# Designing a minibinder for a DUF3293 domain-containing protein from Aquimarina

Target sequence: METSLYNAYLETTYQISQGSLPISLKIGHKNGRFKKWCEEKKVLSWAIITAYNPYSMLCSNVENENRQQILKTYLVQNKLCSINALGVPADANWEAEKSLFIYNLTIDKAKQIGKLFEQNAIVYGNILTPPRLCVLVT

Starting binder: RRPAGPPDRRRARRRRRLRKALVGLPPEERRRRLAEYLAAIAPGISPAEIEFFADFFERRVRQ

Here is the predicted structure of the unmutated complex.
């Protein structure tokens, strides 16, 4: 993955739609409110995965929404819980990207989902570590 | 997430070749080619996962 693309991921804010005040995460950063929320909800591990724009190829809004619905359907069939999320880029000229916060899954399962939906990377975390970027393509 | 750089050209080409190869193929052959692609991008894919994606891909081809 190119350095500029990697840095764009590091600068992205990931917003999890939880109640009236979303939880905001950044790769490499601890978050006390998120940690407390995970403890209360018994979230032991999680991934943020999008179905948008396979391999960073821009797709229409219609195609991207269809891909996101396929991801949601896949998660239901695999009995995986999720919450709506957004990837908000640091560059305000770029649109926020719909994602899903998927929880209580292994890193191997999270990587497999990301690969199946043709993504360059996913965000993964657990109770021991802050959010980290998992690169799926070499 | 919207990257600033160009798309992954190698993987974009593979994806594009799949779509071209599926045009005009019988349903059984389209399904076989799709299963091969999915296994290549996501090694260890299950038969149930192949079936899941095949159903959605077939619907898109018919539209």
């Amino acid at each position: 993955m190119e350095t500029s693309l990697y840095n764009a991921y590091l600068e992205t804010t990931y917003q999890i739609s939880q109640g009236s005040l979303p939880i905001s995460l950044k790769i490499g950063h601890k978050n006390g409110r998120f940690k407390k929320w995970c403890e209360e909800k018994k979230v032991l591990s999680w991934a943020i995965i999008t179905a948008y724009n396979p391999y960073s190829m821009l797709c229409s809004n219609v195609e991207n929404e269809n891909r996101q619905q396929i991801l949601k359907t896949y998660l239901v069939q695999n009995k995986l819980c999720s919450i709506n999320a957004l990837g908000v880029p640091a560059d305000a000229n770029w649109e926020a990207e719909k994602s899903l916060f998927i929880y209580n899954l292994t890193i191997d399962k999270a990587k497999q989902i990301g690969k199946l939906f043709e993504q360059n990377a996913i965000v993964y975390g657990n109770i021991l570590t802050p959010p980290r970027l998992c690169v799926l393509v070499t | 997430r919207r990257p600033a750089g160009p798309p992954d050209r190698r993987r974009a080409r593979r994806r594009r070749r799949l779509r071209k190869a599926l045009v005009g193929l019988p349903p059984e052959e389209r399904r076989r080619r799709l299963a091969e692609y999915l296994a290549a991008i996501a090694p260890g894919i299950s038969p149930a996962e192949i079936e899941f994606f095949a159903d959605f891909f077939e619907r898109r081809v018919r539209q």

All structures and outcomes here are predicted by a model, and none has been checked by experiment.

## Candidate 1

What follows from swapping the binder's I to L at position 41 (helix 2) and A to Q at position 42 (the next loop)?

Prediction: Affinity falls. L41, like isoleucine, only grazes the target. Q42 rests against target Q112 and L116 but loses alanine's backbone hydrogen bond to Q112, a possible cause. The starting design remains the parent.

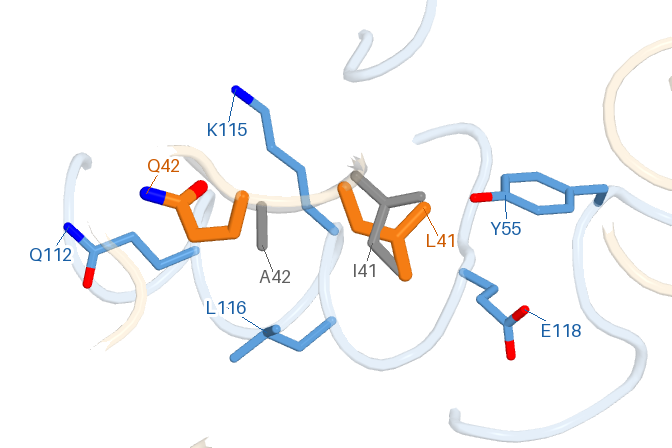
I to L at 41 and A to Q at 42, with old side chains gray, new ones orange and target Y55, Q112, K115, L116 and E118 blue. Here and below, any dashes link polar atoms that lie close in one sampled model; the discussion ignores those that don't recur across predictions.

## Candidate 2

How does P to N at position 3, in the opening loop, fare with I to W at position 41?

Prediction: This pair brings a loss. N3 hydrogen-bonds to target N53, W41 to the backbone of target K115, and the opening loop gains further contacts. These additions leave the loss unexplained.

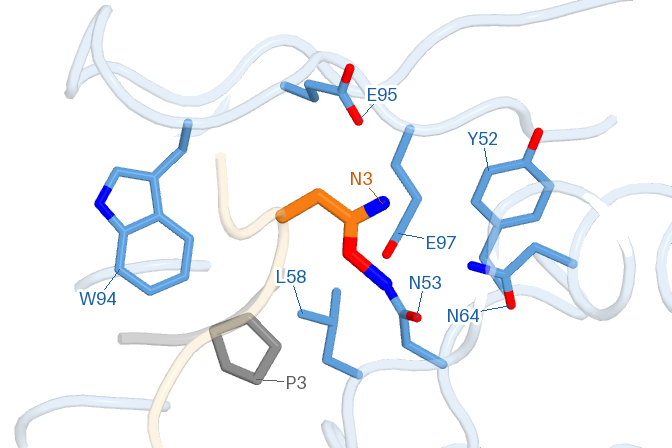
P to N at 3, near target N53, L58 and E95.

## Candidate 3

What about D to S at position 8 (helix 1) with E to K at position 49 (helix 3)?

Prediction: Affinity falls sharply, and the binder cannot be placed reliably. In the parent, D8 makes a backbone hydrogen bond with target Y55, while E49 hydrogen-bonds to target Y74 and forms a salt bridge with K109. A lysine facing K109 may be repelled.

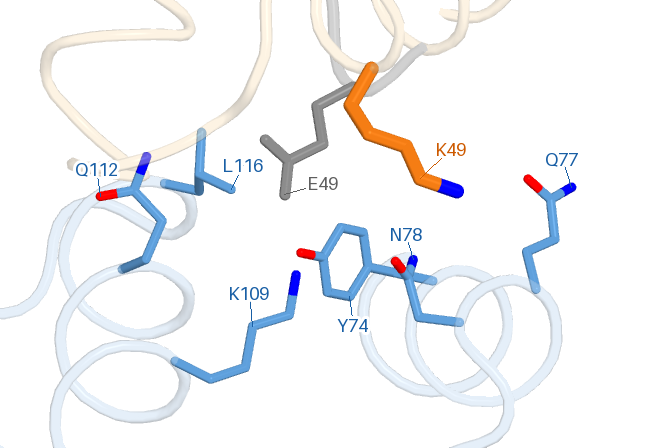
E to K at 49, near target Y74, K109 and Q112.

## Candidate 4

What comes of P to A at position 3 and I to L at position 41?

Prediction: The result is a loss. Where the old residues skimmed the target, A3 meets its N53 and L58, and L41 its K115 and L116. The contacts offer no clear cause.

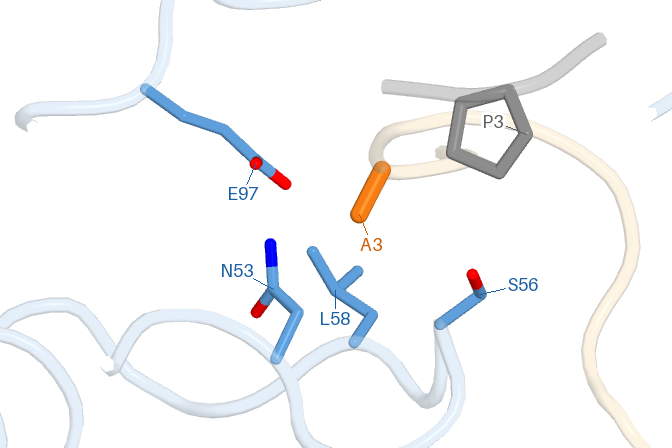
P to A at 3, near target N53, S56 and L58.

## Candidate 5

Does R to M at position 11, in helix 1, matter?

Prediction: Affinity holds about level, so the parent stays. Methionine lies against target Y55 and V137 just as arginine does, suggesting that a long nonpolar stretch matters more here than charge.

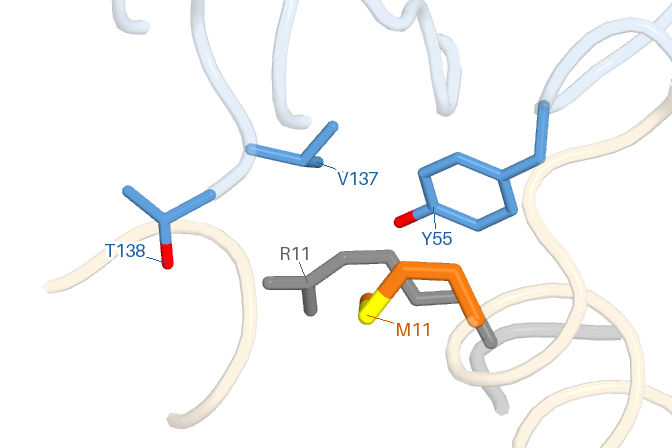
R to M at 11, near target Y55, V137 and T138.

## Candidate 6

What happens with R to L at position 15 (helix 1) and I to V at position 41?

Prediction: Affinity drops. L15 still touches target E118 but gives up arginine's salt bridge to it and the contact with P54. Binder R19 now pairs with E118, and V41 meets target K115. Neither swap can be singled out.

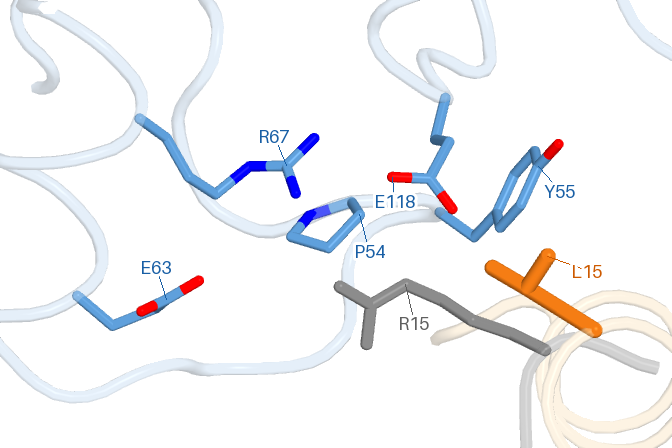
R to L at 15, near target P54, R67 and E118.

## Candidate 7

How do I to T at position 41 and A to V at position 42 fare?

Prediction: The loss is large, with no dependable bound arrangement. The parent's A42 sits against target K115 and L116, and a larger residue may crowd that spot, though the polar T41 could also contribute.

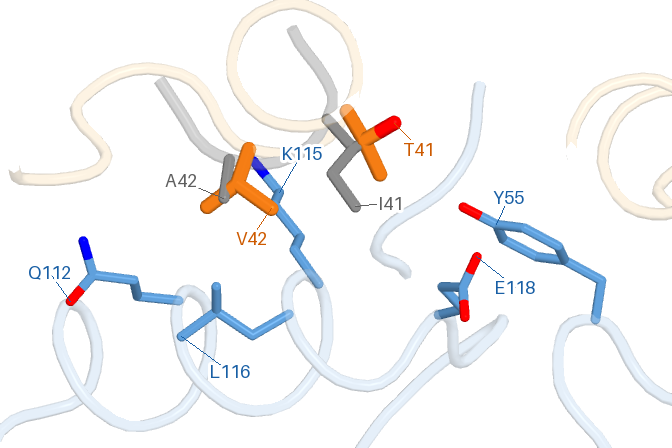
I to T at 41 and A to V at 42, near target Q112, K115 and L116.

## Candidate 8

What follows from R to A at position 15 with I to L at position 41?

Prediction: Affinity is essentially unchanged, and the parent stays. A15 hardly reaches target E118, while L41 meets target K115 and L116, and binder A12 gains contact with Y55. The R15 salt bridge thus seems dispensable here, perhaps because the arginine also sits near the like-charged target R67.

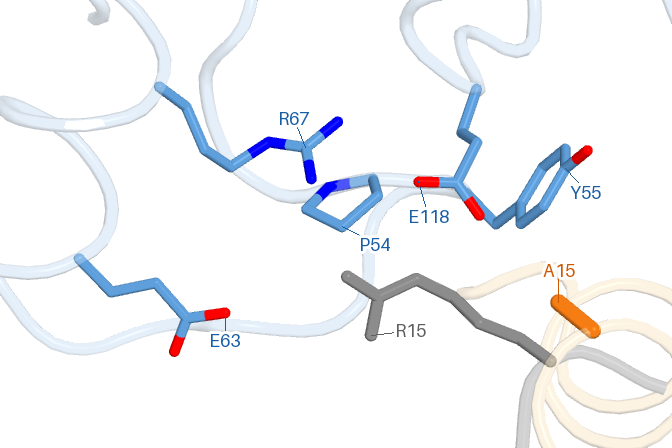
R to A at 15, near target Y55, R67 and E118.

## Candidate 9

What about I to V at position 41 with E to D at position 49?

Prediction: There is no clear gain or loss, and neither swap is kept. V41 touches target K115. The shorter D49 preserves the hydrogen bond to target Y74 and the salt bridge with K109, so either acid appears to fit.

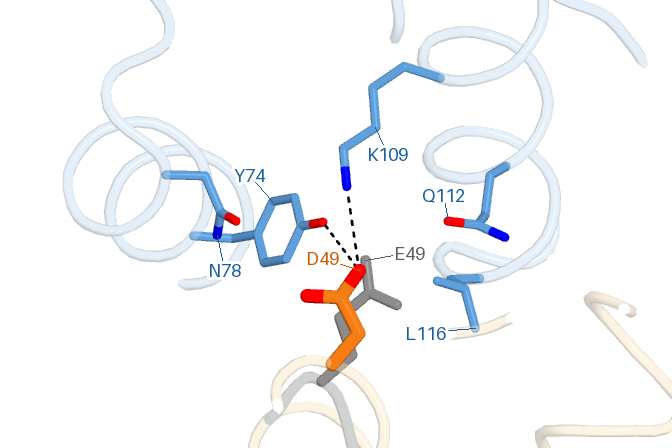
E to D at 49, near target Y74 and K109.

## Candidate 10

What comes of R to I at position 1 and Y to F at position 37 (helix 2)?

Prediction: A large loss results. I1 gains contact with target E95, but F37 lacks the hydroxyl that hydrogen-bonds to target E118 and makes no lasting contact. That missing bond is a plausible cause, though the swap is not isolated.

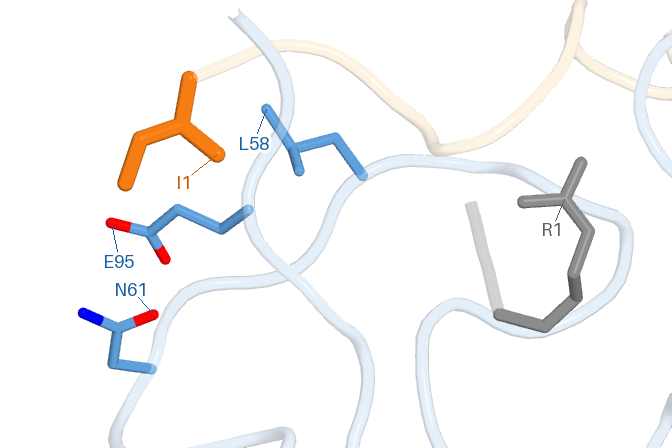
R to I at 1, near target L58, N61 and E95.

## Candidate 11

How does R to P at position 2, in the opening loop, fare with E to D at position 49?

Prediction: Affinity rises, and this candidate becomes the parent. P2 gives up arginine's contact with target W94, while D49 keeps its links to target Y74 and K109. Proline might stiffen the loop, but the contacts do not explain the gain, and neither swap is tried alone.

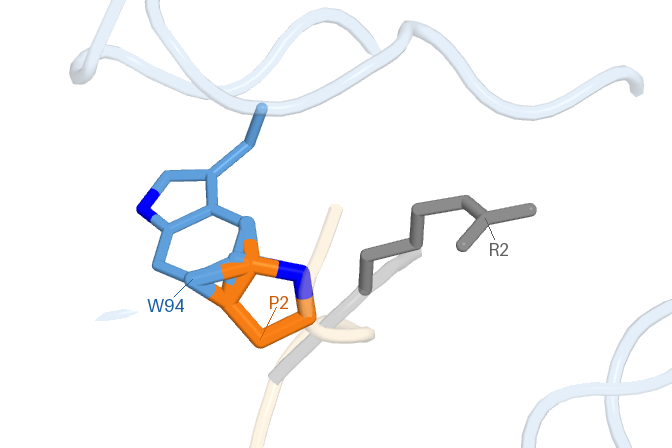
R to P at 2, near target W94.

## Candidate 12

What does D to S at position 8 do by itself?

Prediction: It gives a gain and is carried forward. In place of aspartate's backbone bond to target Y55, S8 nestles against that residue and hydrogen-bonds to target N120. The opening loop also gains contacts. A small, neutral hydroxyl seems to suit this spot, which points to the lysine at 49 as the likelier trouble in candidate 3.

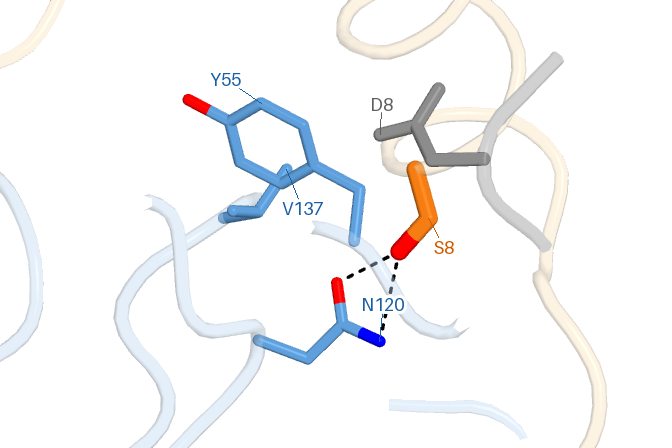
D to S at 8, near target Y55, N120 and V137.

## Candidate 13

What happens with R to Q at position 15 and A to P at position 42?

Prediction: Affinity falls steeply, and the model finds no convincing placement. Glutamine cannot form the parent's salt bridges with target E63 and E118, although candidate 8 tolerates losing R15. Proline restricts the backbone where A42 hydrogen-bonds to target Q112 and may be the greater problem.

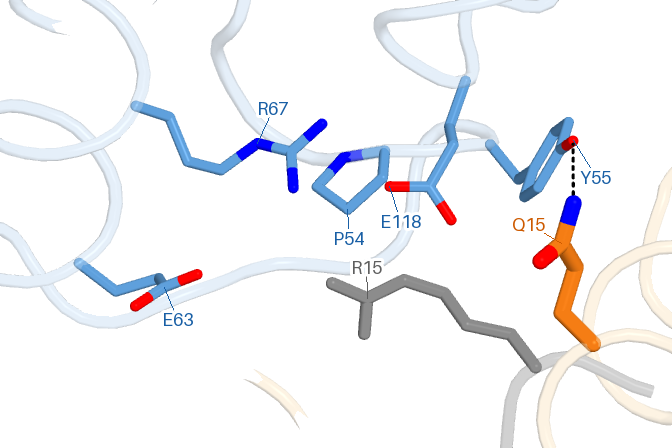
R to Q at 15, near target E63, R67 and E118.

## Candidate 14

What follows from A to R at position 42 and D to N at position 49?

Prediction: The outcome is a large loss, with the binding position left uncertain. Arginine brings bulk and positive charge near target K115, while asparagine removes the acid beside target Y74. Either could disrupt this lysine-rich patch.

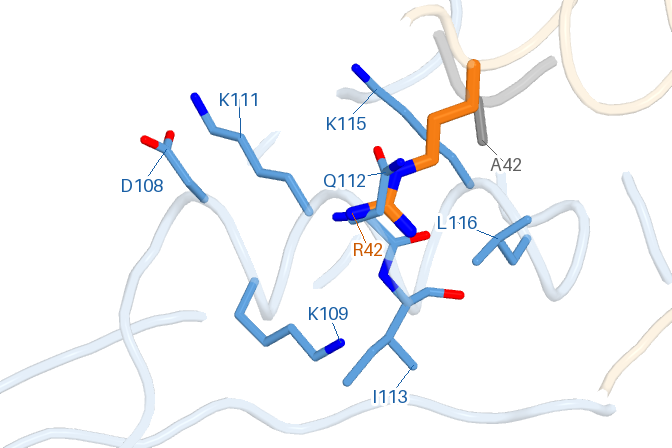
A to R at 42, near target K111, Q112, K115 and L116.

## Candidate 15

Does I to V at position 45, in the loop before helix 3, matter?

Prediction: Affinity stays much the same, and the parent is retained. Valine keeps isoleucine's contact with target L116, so either branched hydrophobic side chain seems sufficient.

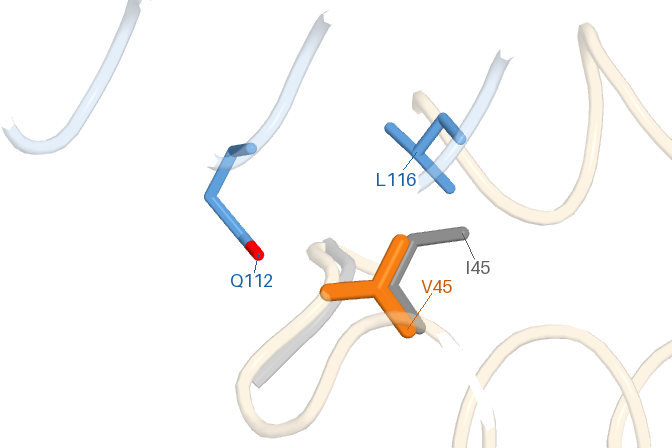
I to V at 45, near target Q112 and L116.

## Candidate 16

How does R to M at position 11 fare with F to N at position 57 (helix 3)?

Prediction: The pair yields a gain and becomes the parent. M11 keeps the contacts with target Y55 and V137, and binder S8 gains a hydrogen bond to the Y55 backbone. F57 only brushes target E118, and N57 has no stable partner. The methionine swap is neutral on an earlier parent, so N57 or the combination may be responsible.

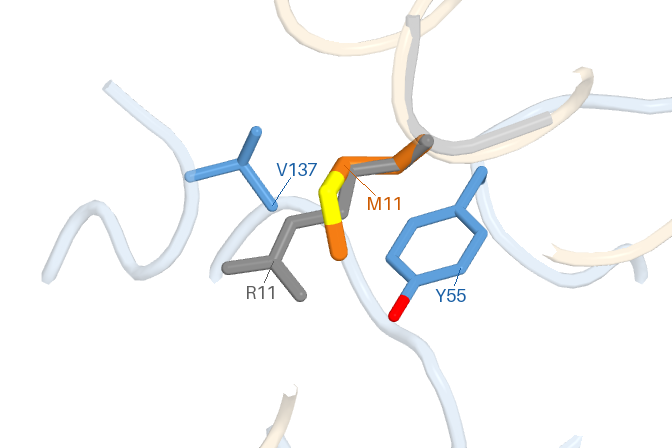
R to M at 11, near target Y55 and V137.

## Candidate 17

What does F to Y at position 56, in helix 3, do?

Prediction: Affinity barely moves, so the parent stays. Tyrosine keeps the contact with target I70 and adds a hydrogen bond to N66 but loses touch with T73, possibly an even trade.

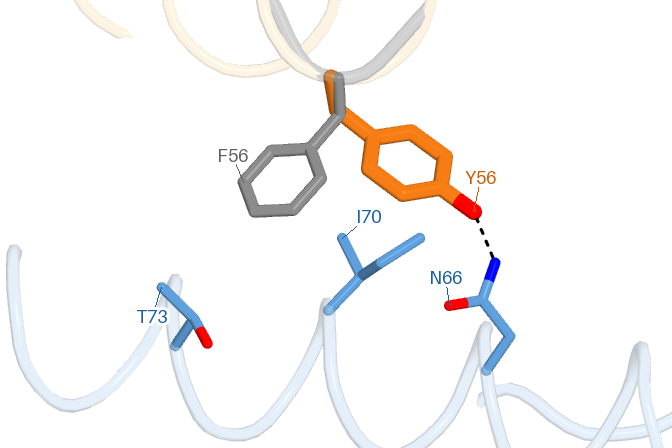
F to Y at 56, near target N66, I70 and T73.

## The best design

Candidate 16 is best overall, with a large predicted gain over the start and a confidently modelled interface. It carries R to P at position 2, D to S at position 8, R to M at position 11, E to D at position 49 and F to N at position 57.

Final binder: RPPAGPPSRRMARRRRRLRKALVGLPPEERRRRLAEYLAAIAPGISPADIEFFADFNERRVRQ

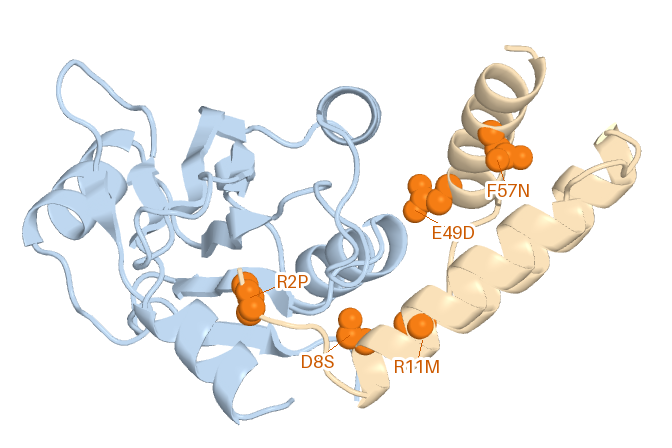
The final complex, with the target pale blue, the binder pale orange and side chains that differ from the start as orange spheres.

## What this target wants

In binder helix 1, the predictions favor a small hydroxyl at position 8, facing target Y55 and N120, and a long side chain at 11, covering Y55 and V137. R15 pairs with target E118 but appears replaceable in some settings.

Further along, they favor tyrosine at 37 for its hydrogen bond to target E118, alanine at 42 beside Q112, and isoleucine or valine at 45 against L116. Position 49 suits an acid that hydrogen-bonds to target Y74, although its salt bridge to K109 is absent from the final model. Binder F52 and F53, never varied, cover target I70, Y74, L116 and F117, and position 56 accepts phenylalanine or tyrosine.

The predictions disfavor enlarging A42, removing the Y37 hydroxyl or losing the acid at 49, though each warning rests on paired swaps. No candidate altered at position 3 or 41 shows a predicted gain, even where it adds contacts.